# Fitting a nanobody to a putative F420-dependent enzyme

The site on this putative F420-dependent enzyme from the Terrabacteria group poses a mixed chemical problem. Aromatic rings and prolines share the surface with lysines, threonines and exposed backbone, so a binder has to cover greasy patches without stranding polar groups away from water.

Target sequence: MRLNENVRQALTAGHPAHLVTLNEDGSPHVSVVWVGLDGDDIVCGHKTLHQKLKNIQRDARVALSMETGGKTKGLDNYLVINGRASITEGGAPELLNRLAQIYIAPGTTYAPSGTPPGYITRITAERIHGTGPWGEE

Starting nanobody: EVQLVESGGGLVQPGRSLTLSCAASGFTFGNNFVGWYRQAPGKQRELVAAIVDGNTQYADSVKGRFTISRDNAKNSIYLQMNSLRPEDTALYYCAAVDDDNLRFYWGQGTQVTVSS

The two are predicted to dock like this:
């Protein structure tokens, strides 16, 4: 799915994001992640193989939500994305260091030289909704 | 409830030293990412020093003058600032990441002013 500029800005502004994955028994698993963009793909970096990654490897359906700041008609803006995710090995230190400039502060190295390559979650958006300028009709 | 509380700031003359302290409650520093950041008027908050995975890192402007340390028995981190310069004047923040949740915590800041 192509992301409009307002969605792209929200996804790169350093908002904590809630990632929902599905456990083996179908129950929801919720965690906080840092998010970034690679083209129109939403990317997260991970140092270890967390439960959410194992969940995605079994069932690719995910949801992502964040409070984005600002208001529309007096209501706080938020962004929700439903999509499908995949996991690849490698690239996590580089991604986490890029995101640390936004989520923490300029100059921060969160994953120093020698950090193992980790994992990347890549999310393709299928549906975008919420309160805000997200391209709804 | 997590709190990071800085102390040790103040007004000092150039060339002097200060030690900043940060104590945590509701959070254990342990092996998590910990650091000191600073913000001068009209500038962005910037890294001063950090400890991650047993490694220390420093901003180029403070290398050789500042030392970060962690005392897990006291659940505290420190910044020893030697040979202070006027350009070190800033609000200094203690910071930590809960690595499991990528949750970043900031203290309220302690002011360091280096002036004749």
């Amino acid at each position: 799915m192509r992301l409009n500029e307002n969605v792209r800005q929200a996804l790169t502004a350093g908002h904590p994001a809630h990632l929902v994955t599905l456990n083996e028994d179908g129950s929801p698993h919720v965690s906080v992640v840092w998010v970034g963009l690679d083209g129109d793909d939403i990317v997260c970096g991970h140092k270890t193989l967390h439960q959410k990654l194992k969940n995605i490897q079994r069932d690719a359906r995910v949801a992502l939500s964040m409070e984005t700041g600002g208001k529309t008609k007096g209501l706080d803006n938020y962004l929700v994305i439903n999509g499908r995710a995949s996991i690849t090995e490698g690239g996590a230190p580089e991604l986490l260091n890029r995101l640390a400039q936004i989520y923490i502060a300029p100059g921060t190295t969160y994953a120093p030289s020698g950090t193992p390559p980790g994992y990347i979650t890549r999310i393709t958006a299928e549906r975008i909704h919420g309160t805000g300028p997200w391209g709804e009709e | 409830e997590v709190q990071l509380v800085e102390s040790g700031g103040g007004l000092v003359q150039p060339g002097r030293s200060l030690t900043l302290s940060c104590a945590a409650s509701g959070f254990t520093f342990g092996n998590n990412f910990v650091g000191w950041y600073r913000q001068a008027p009209g500038k962005q908050r910037e890294l001063v020093a950090a400890i991650v995975d047993g490694n220390t890192q420093y901003a180029d402007s403070v290398k050789g003058r500042f030392t970060i340390s962690r005392d897990n028995a006291k659940n505290s981190i420190y910044l020893q600032m030697n040979s202070l310069r006027p350009e070190d004047t800033a609000l200094y923040y203690c910071a930590a990441v809960d690595d499991d949740n990528l949750r970043f915590y900031w203290g309220q800041g302690t002011q360091v002013t280096v002036s004749s």

Every structure here, and every gain, loss or lack of change, is computed rather than measured. Numbering is sequential along each chain and follows no antibody scheme. Each trial alters the incumbent, the best binder so far, and is judged against it.

## CDR1 and CDR2 along the target loop

The first trial puts valine in place of Phe33 and leucine in place of Val52, and predicted affinity is far lower. In the starting design, Phe33 lies against the target's Thr108 and Tyr110, and Val52 against its Pro112. The variant cannot be placed reliably on the target, so there are no new contacts to read, and this trial alone cannot divide the blame.

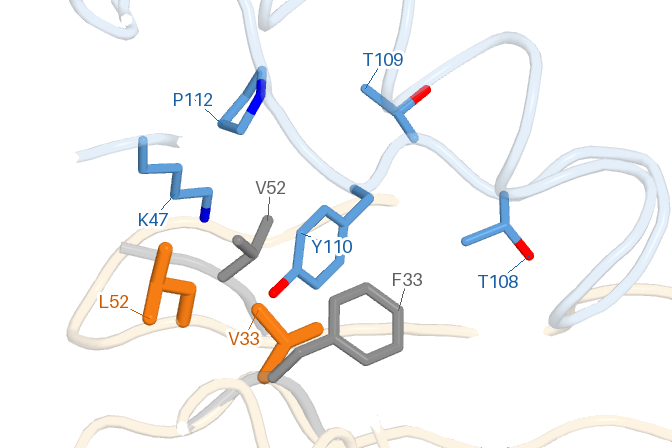
Valine for Phe33 and leucine for Val52, overlaid on the earlier pose near target Thr108, Tyr110 and Pro112, with old side chains gray, new ones orange and target residues blue. Each close-up shows one of several predicted models, with close polar atoms joined by dashes; the text counts only contacts that most of the models share.

With phenylalanine in place of Asn55, computed binding holds about level. The ring rests on target Pro112, which the asparagine only grazes, and binder Asp99 gains a salt bridge to target Lys47. Aromatic rings often suit proline, but the added contacts bring no clear benefit.

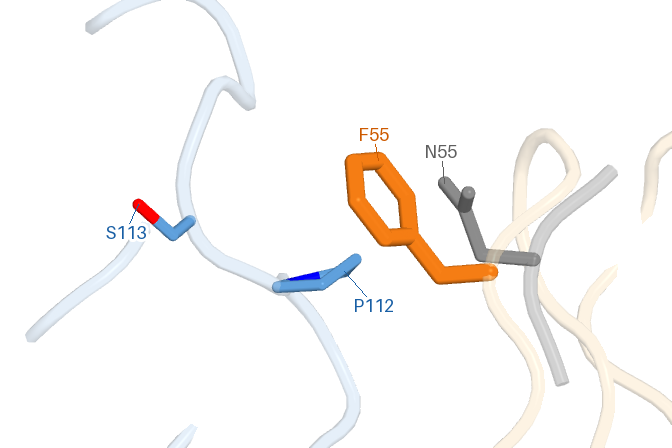
Phenylalanine for Asn55, beside target Pro112 and Ser113.

## Acidic side chains and the surface around target Tyr110

Glutamate in place of Asp100 leaves predicted affinity about the same. The aspartate has no steady partner, whereas the longer glutamate reaches target His50. Binder Asn55 also settles on target Pro112 and binder Asp99 pairs with target Lys47, yet the starting design remains the incumbent.

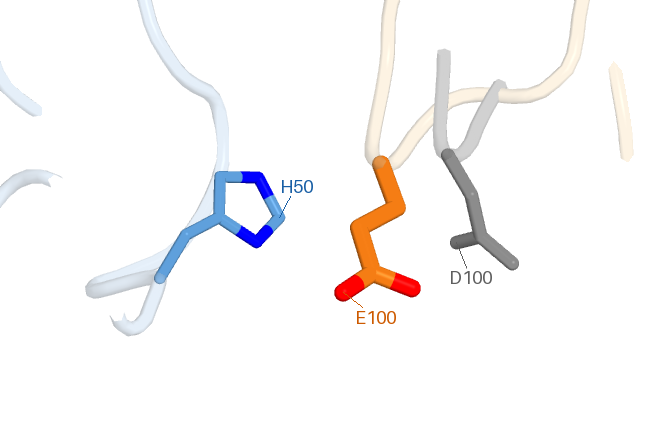
Glutamate for Asp100, with target His50.

Serine in place of Asp99 makes little difference to the modelled interface. The hydrogen bond to target Tyr110 gives way to glancing contact with that ring and target His50, and binder Phe104 leaves target Ile104. The bond appears dispensable, perhaps because water can satisfy the tyrosine instead.

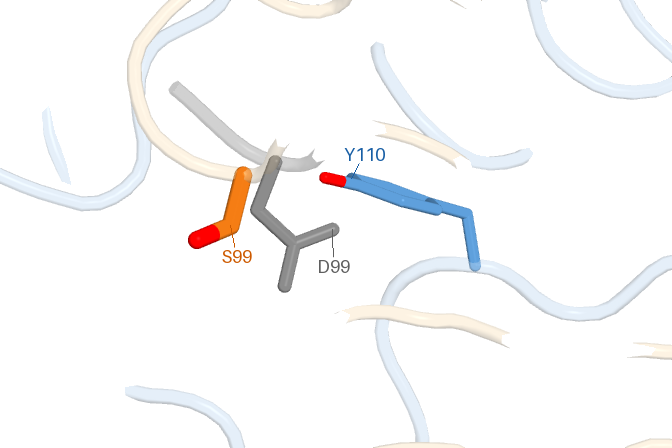
Serine for Asp99, with target Tyr110.

With valine in place of Phe33 on its own, computed binding goes down. Valine still meets target Tyr110 but loses target Thr108, and the short, branched side chain probably fills this space poorly. The loss is smaller than in the first trial, suggesting that leucine at binder position 52 adds to the damage there.

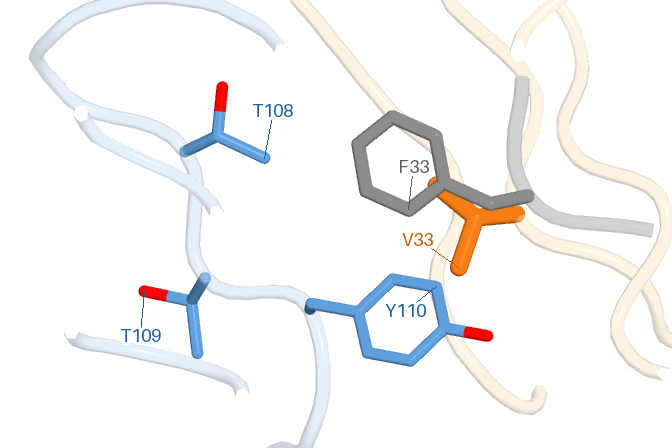
Valine for Phe33, near target Thr108, Thr109 and Tyr110.

Isoleucine in place of Val97 comes with tyrosine in place of Asp99, and the modelled interface deteriorates. Isoleucine keeps target Tyr110 and adds target Trp34 and Ile104, while the new tyrosine packs against Tyr110 without the old hydrogen bond. Meanwhile, binder Leu102 loses its backbone hydrogen bond to Trp34 and its contact with Tyr110, and binder Trp106 comes off Ile104. The combined bulk may be displacing well-seated neighbours.

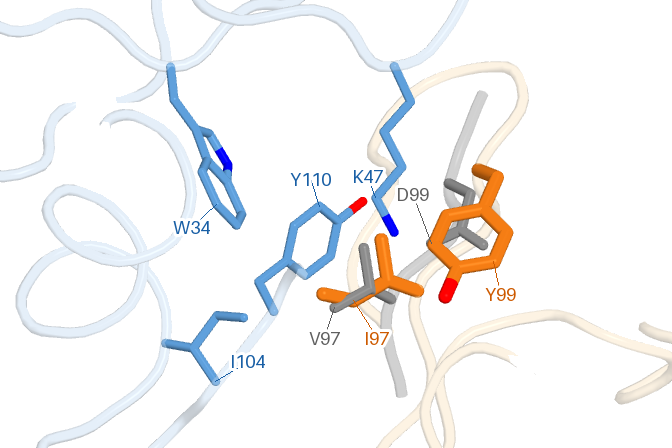
Isoleucine for Val97 and tyrosine for Asp99, among target Trp34, Lys47, Ile104 and Tyr110.

Glycine in place of Asp53 has little effect on predicted affinity. This position's salt bridge to target Lys47 disappears, but binder Asp99 takes up the lysine, which may compensate. Elsewhere, binder Asn55 gains target Pro112 and binder Phe104 loses target Ile104.

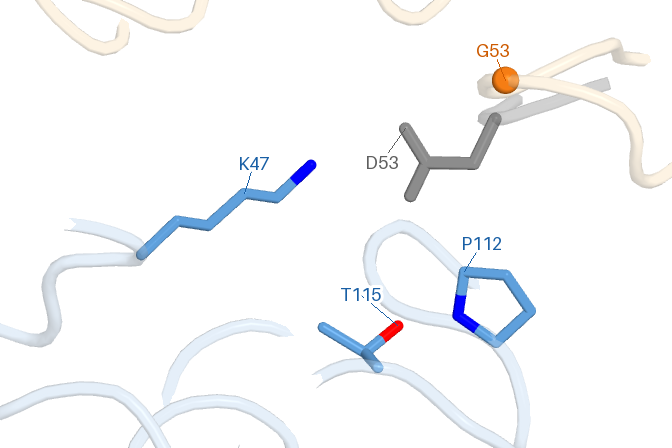
Glycine for Asp53, near target Lys47, Pro112 and Thr115.

Threonine in place of Phe33 sends computed binding down. Where the ring covers target Thr108 and Tyr110, threonine merely brushes Tyr110, and binder Val97 loses that tyrosine too. Threonine is shaped like valine but more polar, so both results suggest a need for more hydrophobic reach.

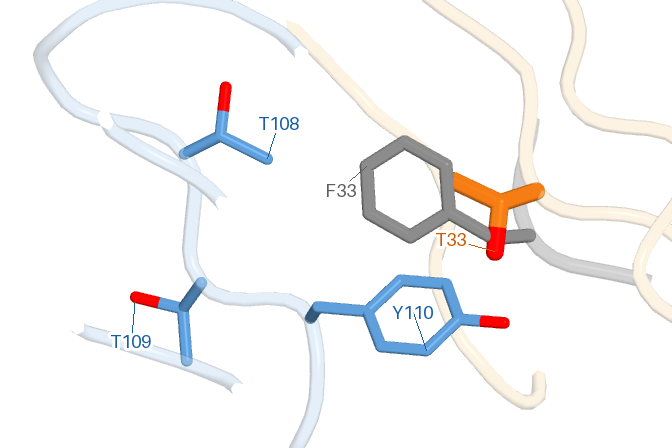
Threonine for Phe33, near target Thr108, Thr109 and Tyr110.

## The CDR3 loop by target Trp34 and Lys52

With proline in place of Asp99 and threonine in place of Leu102, predicted affinity is lower. Proline gives up the hydrogen bond to target Tyr110 and finds no lasting contact. Threonine only skims target Val32, forfeiting leucine's packing against target Trp34 and Tyr110 and its backbone hydrogen bond to Trp34. Since serine is tolerated at binder position 99, the lost leucine is a plausible cause, but proline could also distort the loop.

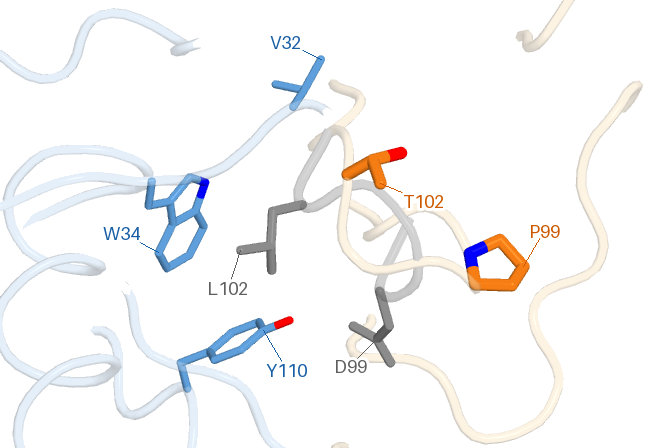
Proline for Asp99 and threonine for Leu102, near target Val32, Trp34 and Tyr110.

Glutamate goes in place of Asp98, and the modelled interface improves, making this the new incumbent. Neither side chain touches the target consistently, so their contacts do not explain the gain. An effect on loop shape is possible but unproven.

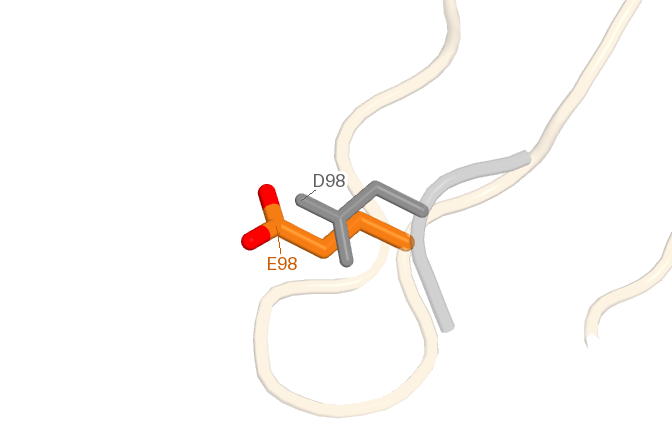
Glutamate for Asp98, with no target residue close enough to draw.

With glutamate in place of Asp100 and aspartate in place of Asn101, computed binding goes up, and both are carried forward. Binder position 100 keeps the backbone hydrogen bond to target Lys52 that it makes in the incumbent and adds contact with target His50. Asn101 only grazes the target's Ser31, Val32 and Val33, whereas aspartate sits against Ser31 and forms a salt bridge with Lys52. Binder Phe104 also picks up target Pro16. The new charge pair is an attractive explanation, though Asp101 is not tested alone.

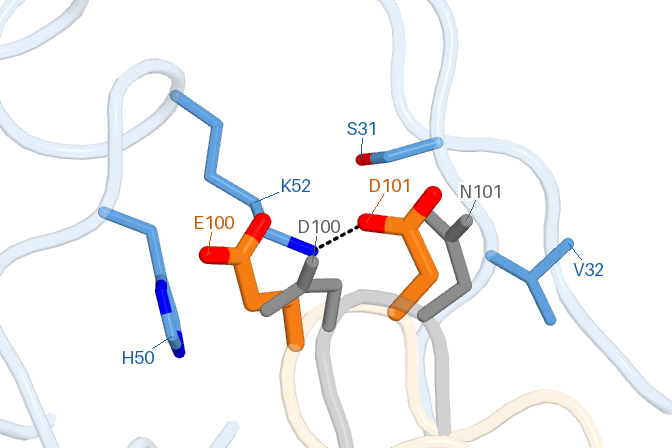
Glutamate for Asp100 and aspartate for Asn101, with target Ser31, Val32, His50 and Lys52.

## From target Pro112 across to Trp34

Isoleucine in place of Val52 leaves the modelled interface much as it is. Either residue rests on target Pro112, and the extra carbon finds no new partner, so valine stays.

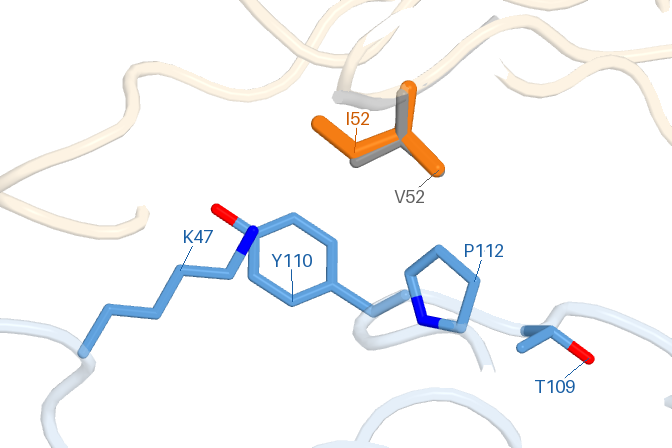
Isoleucine for Val52, near target Lys47, Thr109, Tyr110 and Pro112.

When isoleucine in place of Val52 is joined by aspartate in place of Glu100, predicted affinity is lower. Contact with target Pro112 persists, and the aspartate still touches target His50, but the backbone hydrogen bond to target Lys52 is gone. Because isoleucine alone is neutral, the shorter acid is the likely cause, perhaps through a shift in this version of the loop.

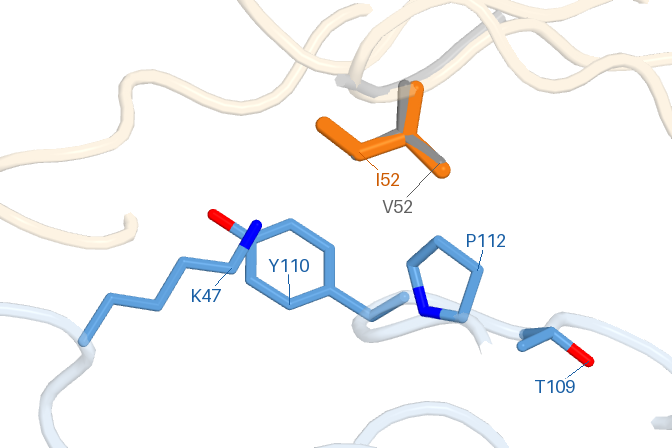
Isoleucine for Val52, with target Tyr110 and Pro112.

With leucine in place of Phe33, computed binding is essentially unchanged, and the incumbent stands. Leucine keeps target Tyr110 and loses target Thr108, while binder Val52 gains contact with Tyr110. Losing Thr108 therefore seems insufficient to explain the valine and threonine results. Leucine is longer and branches farther from the backbone, which may let it stand in for the ring, although CDR3 has also changed since those trials.

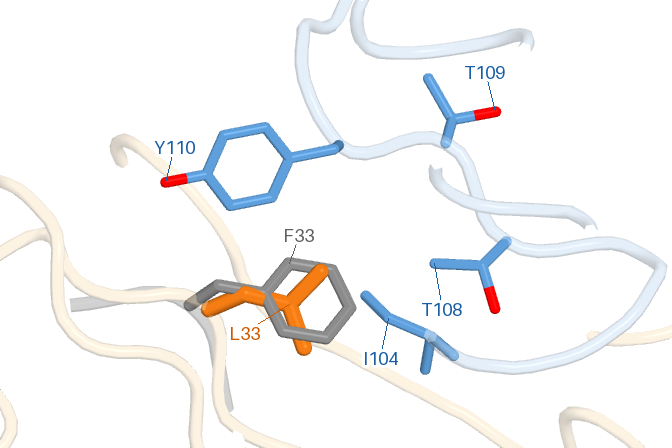
Leucine for Phe33, near target Ile104, Thr108, Thr109 and Tyr110.

Valine in place of Phe104 gives higher predicted affinity and joins the incumbent. The phenylalanine, which begins on target Ile104, by now lies against target Pro16, whereas valine packs against target Trp34. A compact hydrophobe may simply fit better beside the indole that binder Leu102 already holds.

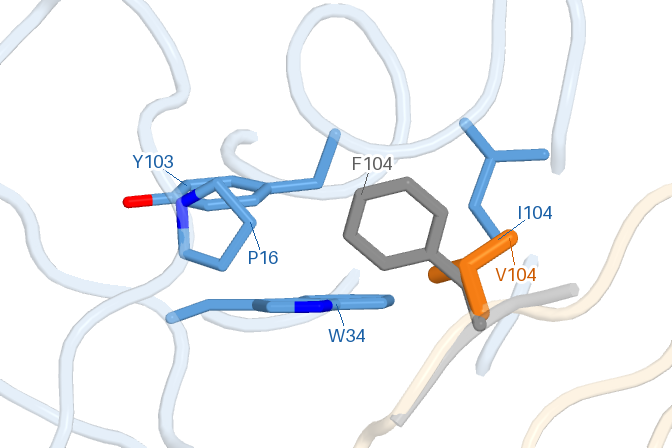
Valine for Phe104, among target Pro16, Trp34, Tyr103 and Ile104.

## The flanks at target His50 and Pro112

Aspartate in place of Glu98, together with valine in place of Glu100, leaves computed binding about level. Binder position 98 loses a faint touch on target Tyr110. Valine gives up target His50 but keeps the backbone hydrogen bond to target Lys52, suggesting that this bond matters more than a charge at binder position 100. The two replacements could also offset each other, and neither is kept.

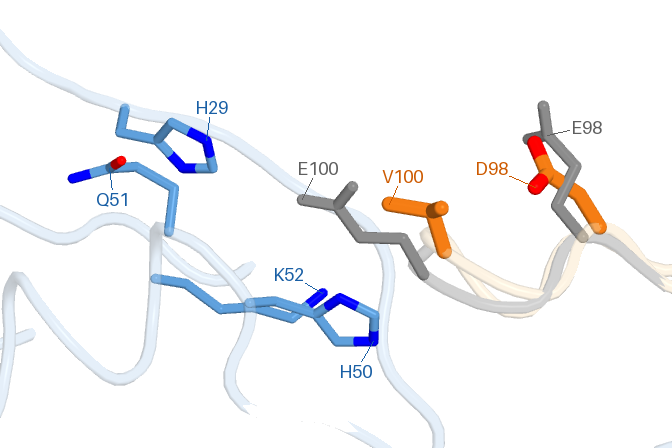
Aspartate for Glu98 and valine for Glu100, near target His29, His50, Gln51 and Lys52.

Isoleucine in place of Val52, now in the binder carrying Val104, again leaves predicted affinity about the same. Both side chains meet target Pro112, and valine is retained.

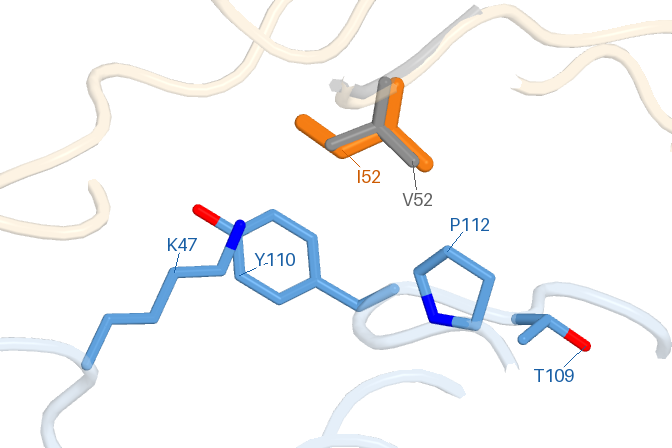
Isoleucine for Val52, beside target Thr109, Tyr110 and Pro112.

With leucine in place of Phe33 and tyrosine in place of Asn55, the modelled interface holds steady, and the incumbent is unchanged. Leucine again keeps target Tyr110 without Thr108. Tyrosine covers target Pro112, as the asparagine now does, and extends to target Thr109, with no evident net benefit.

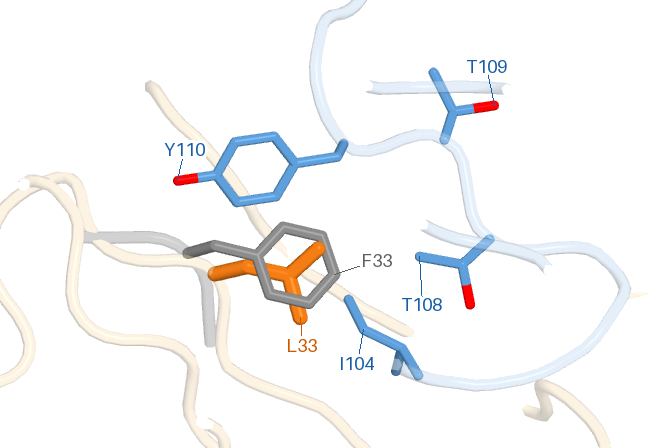
Leucine for Phe33, with target Thr108, Thr109 and Tyr110.

## The whole interface

The best design carries glutamate in place of both Asp98 and Asp100, aspartate in place of Asn101 and valine in place of Phe104, all in CDR3. Its predicted affinity is far higher than that of the starting nanobody, and its interface is modelled with confidence.

Final sequence: EVQLVESGGGLVQPGRSLTLSCAASGFTFGNNFVGWYRQAPGKQRELVAAIVDGNTQYADSVKGRFTISRDNAKNSIYLQMNSLRPEDTALYYCAAVEDEDLRVYWGQGTQVTVSS

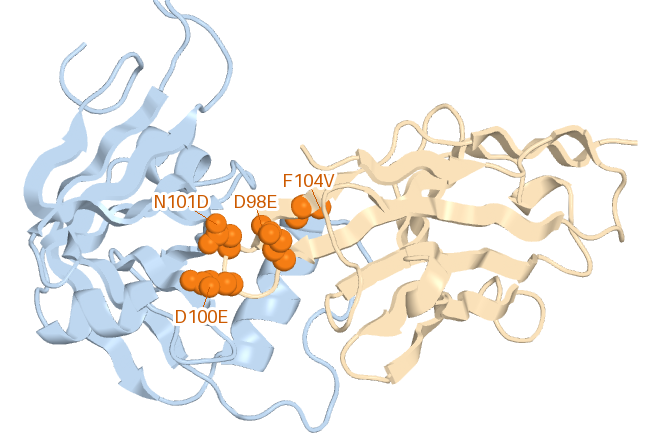
The final complex, target pale blue and binder pale orange, with side chains that differ from the start as orange spheres.

The predictions favor a hydrophobic centre over the target's Trp34, Ile104 and Tyr110. The binder supplies it with phenylalanine or leucine at 33, compact valines at 97 and 104, Trp106, and Leu102, whose backbone also bonds to Trp34. Along the target loop, binder Tyr37, Leu47 and Gln57 make hydrogen bonds to the target's Thr108, Pro106 and Thr109 respectively, though no trial tests them.

At the polar edge, the predictions favor an acid within reach of each target lysine, with binder Asp53 facing Lys47 and binder Asp101 facing Lys52. They also favor a binder backbone at 100 that bonds to Lys52 and, for unclear reasons, glutamate at 98. Over target Pro112, binder Val52 and Asn55 suffice, and larger side chains bring no computed gain.

The changes to avoid in the binder are valine or threonine at 33, especially valine combined with leucine at 52, added bulk at 97 and 99 together, and proline at 99 with threonine at 102. Across CDR3, keeping the backbone bonds to target Trp34 and Lys52 is a better guide to predicted affinity than simply touching more of the target.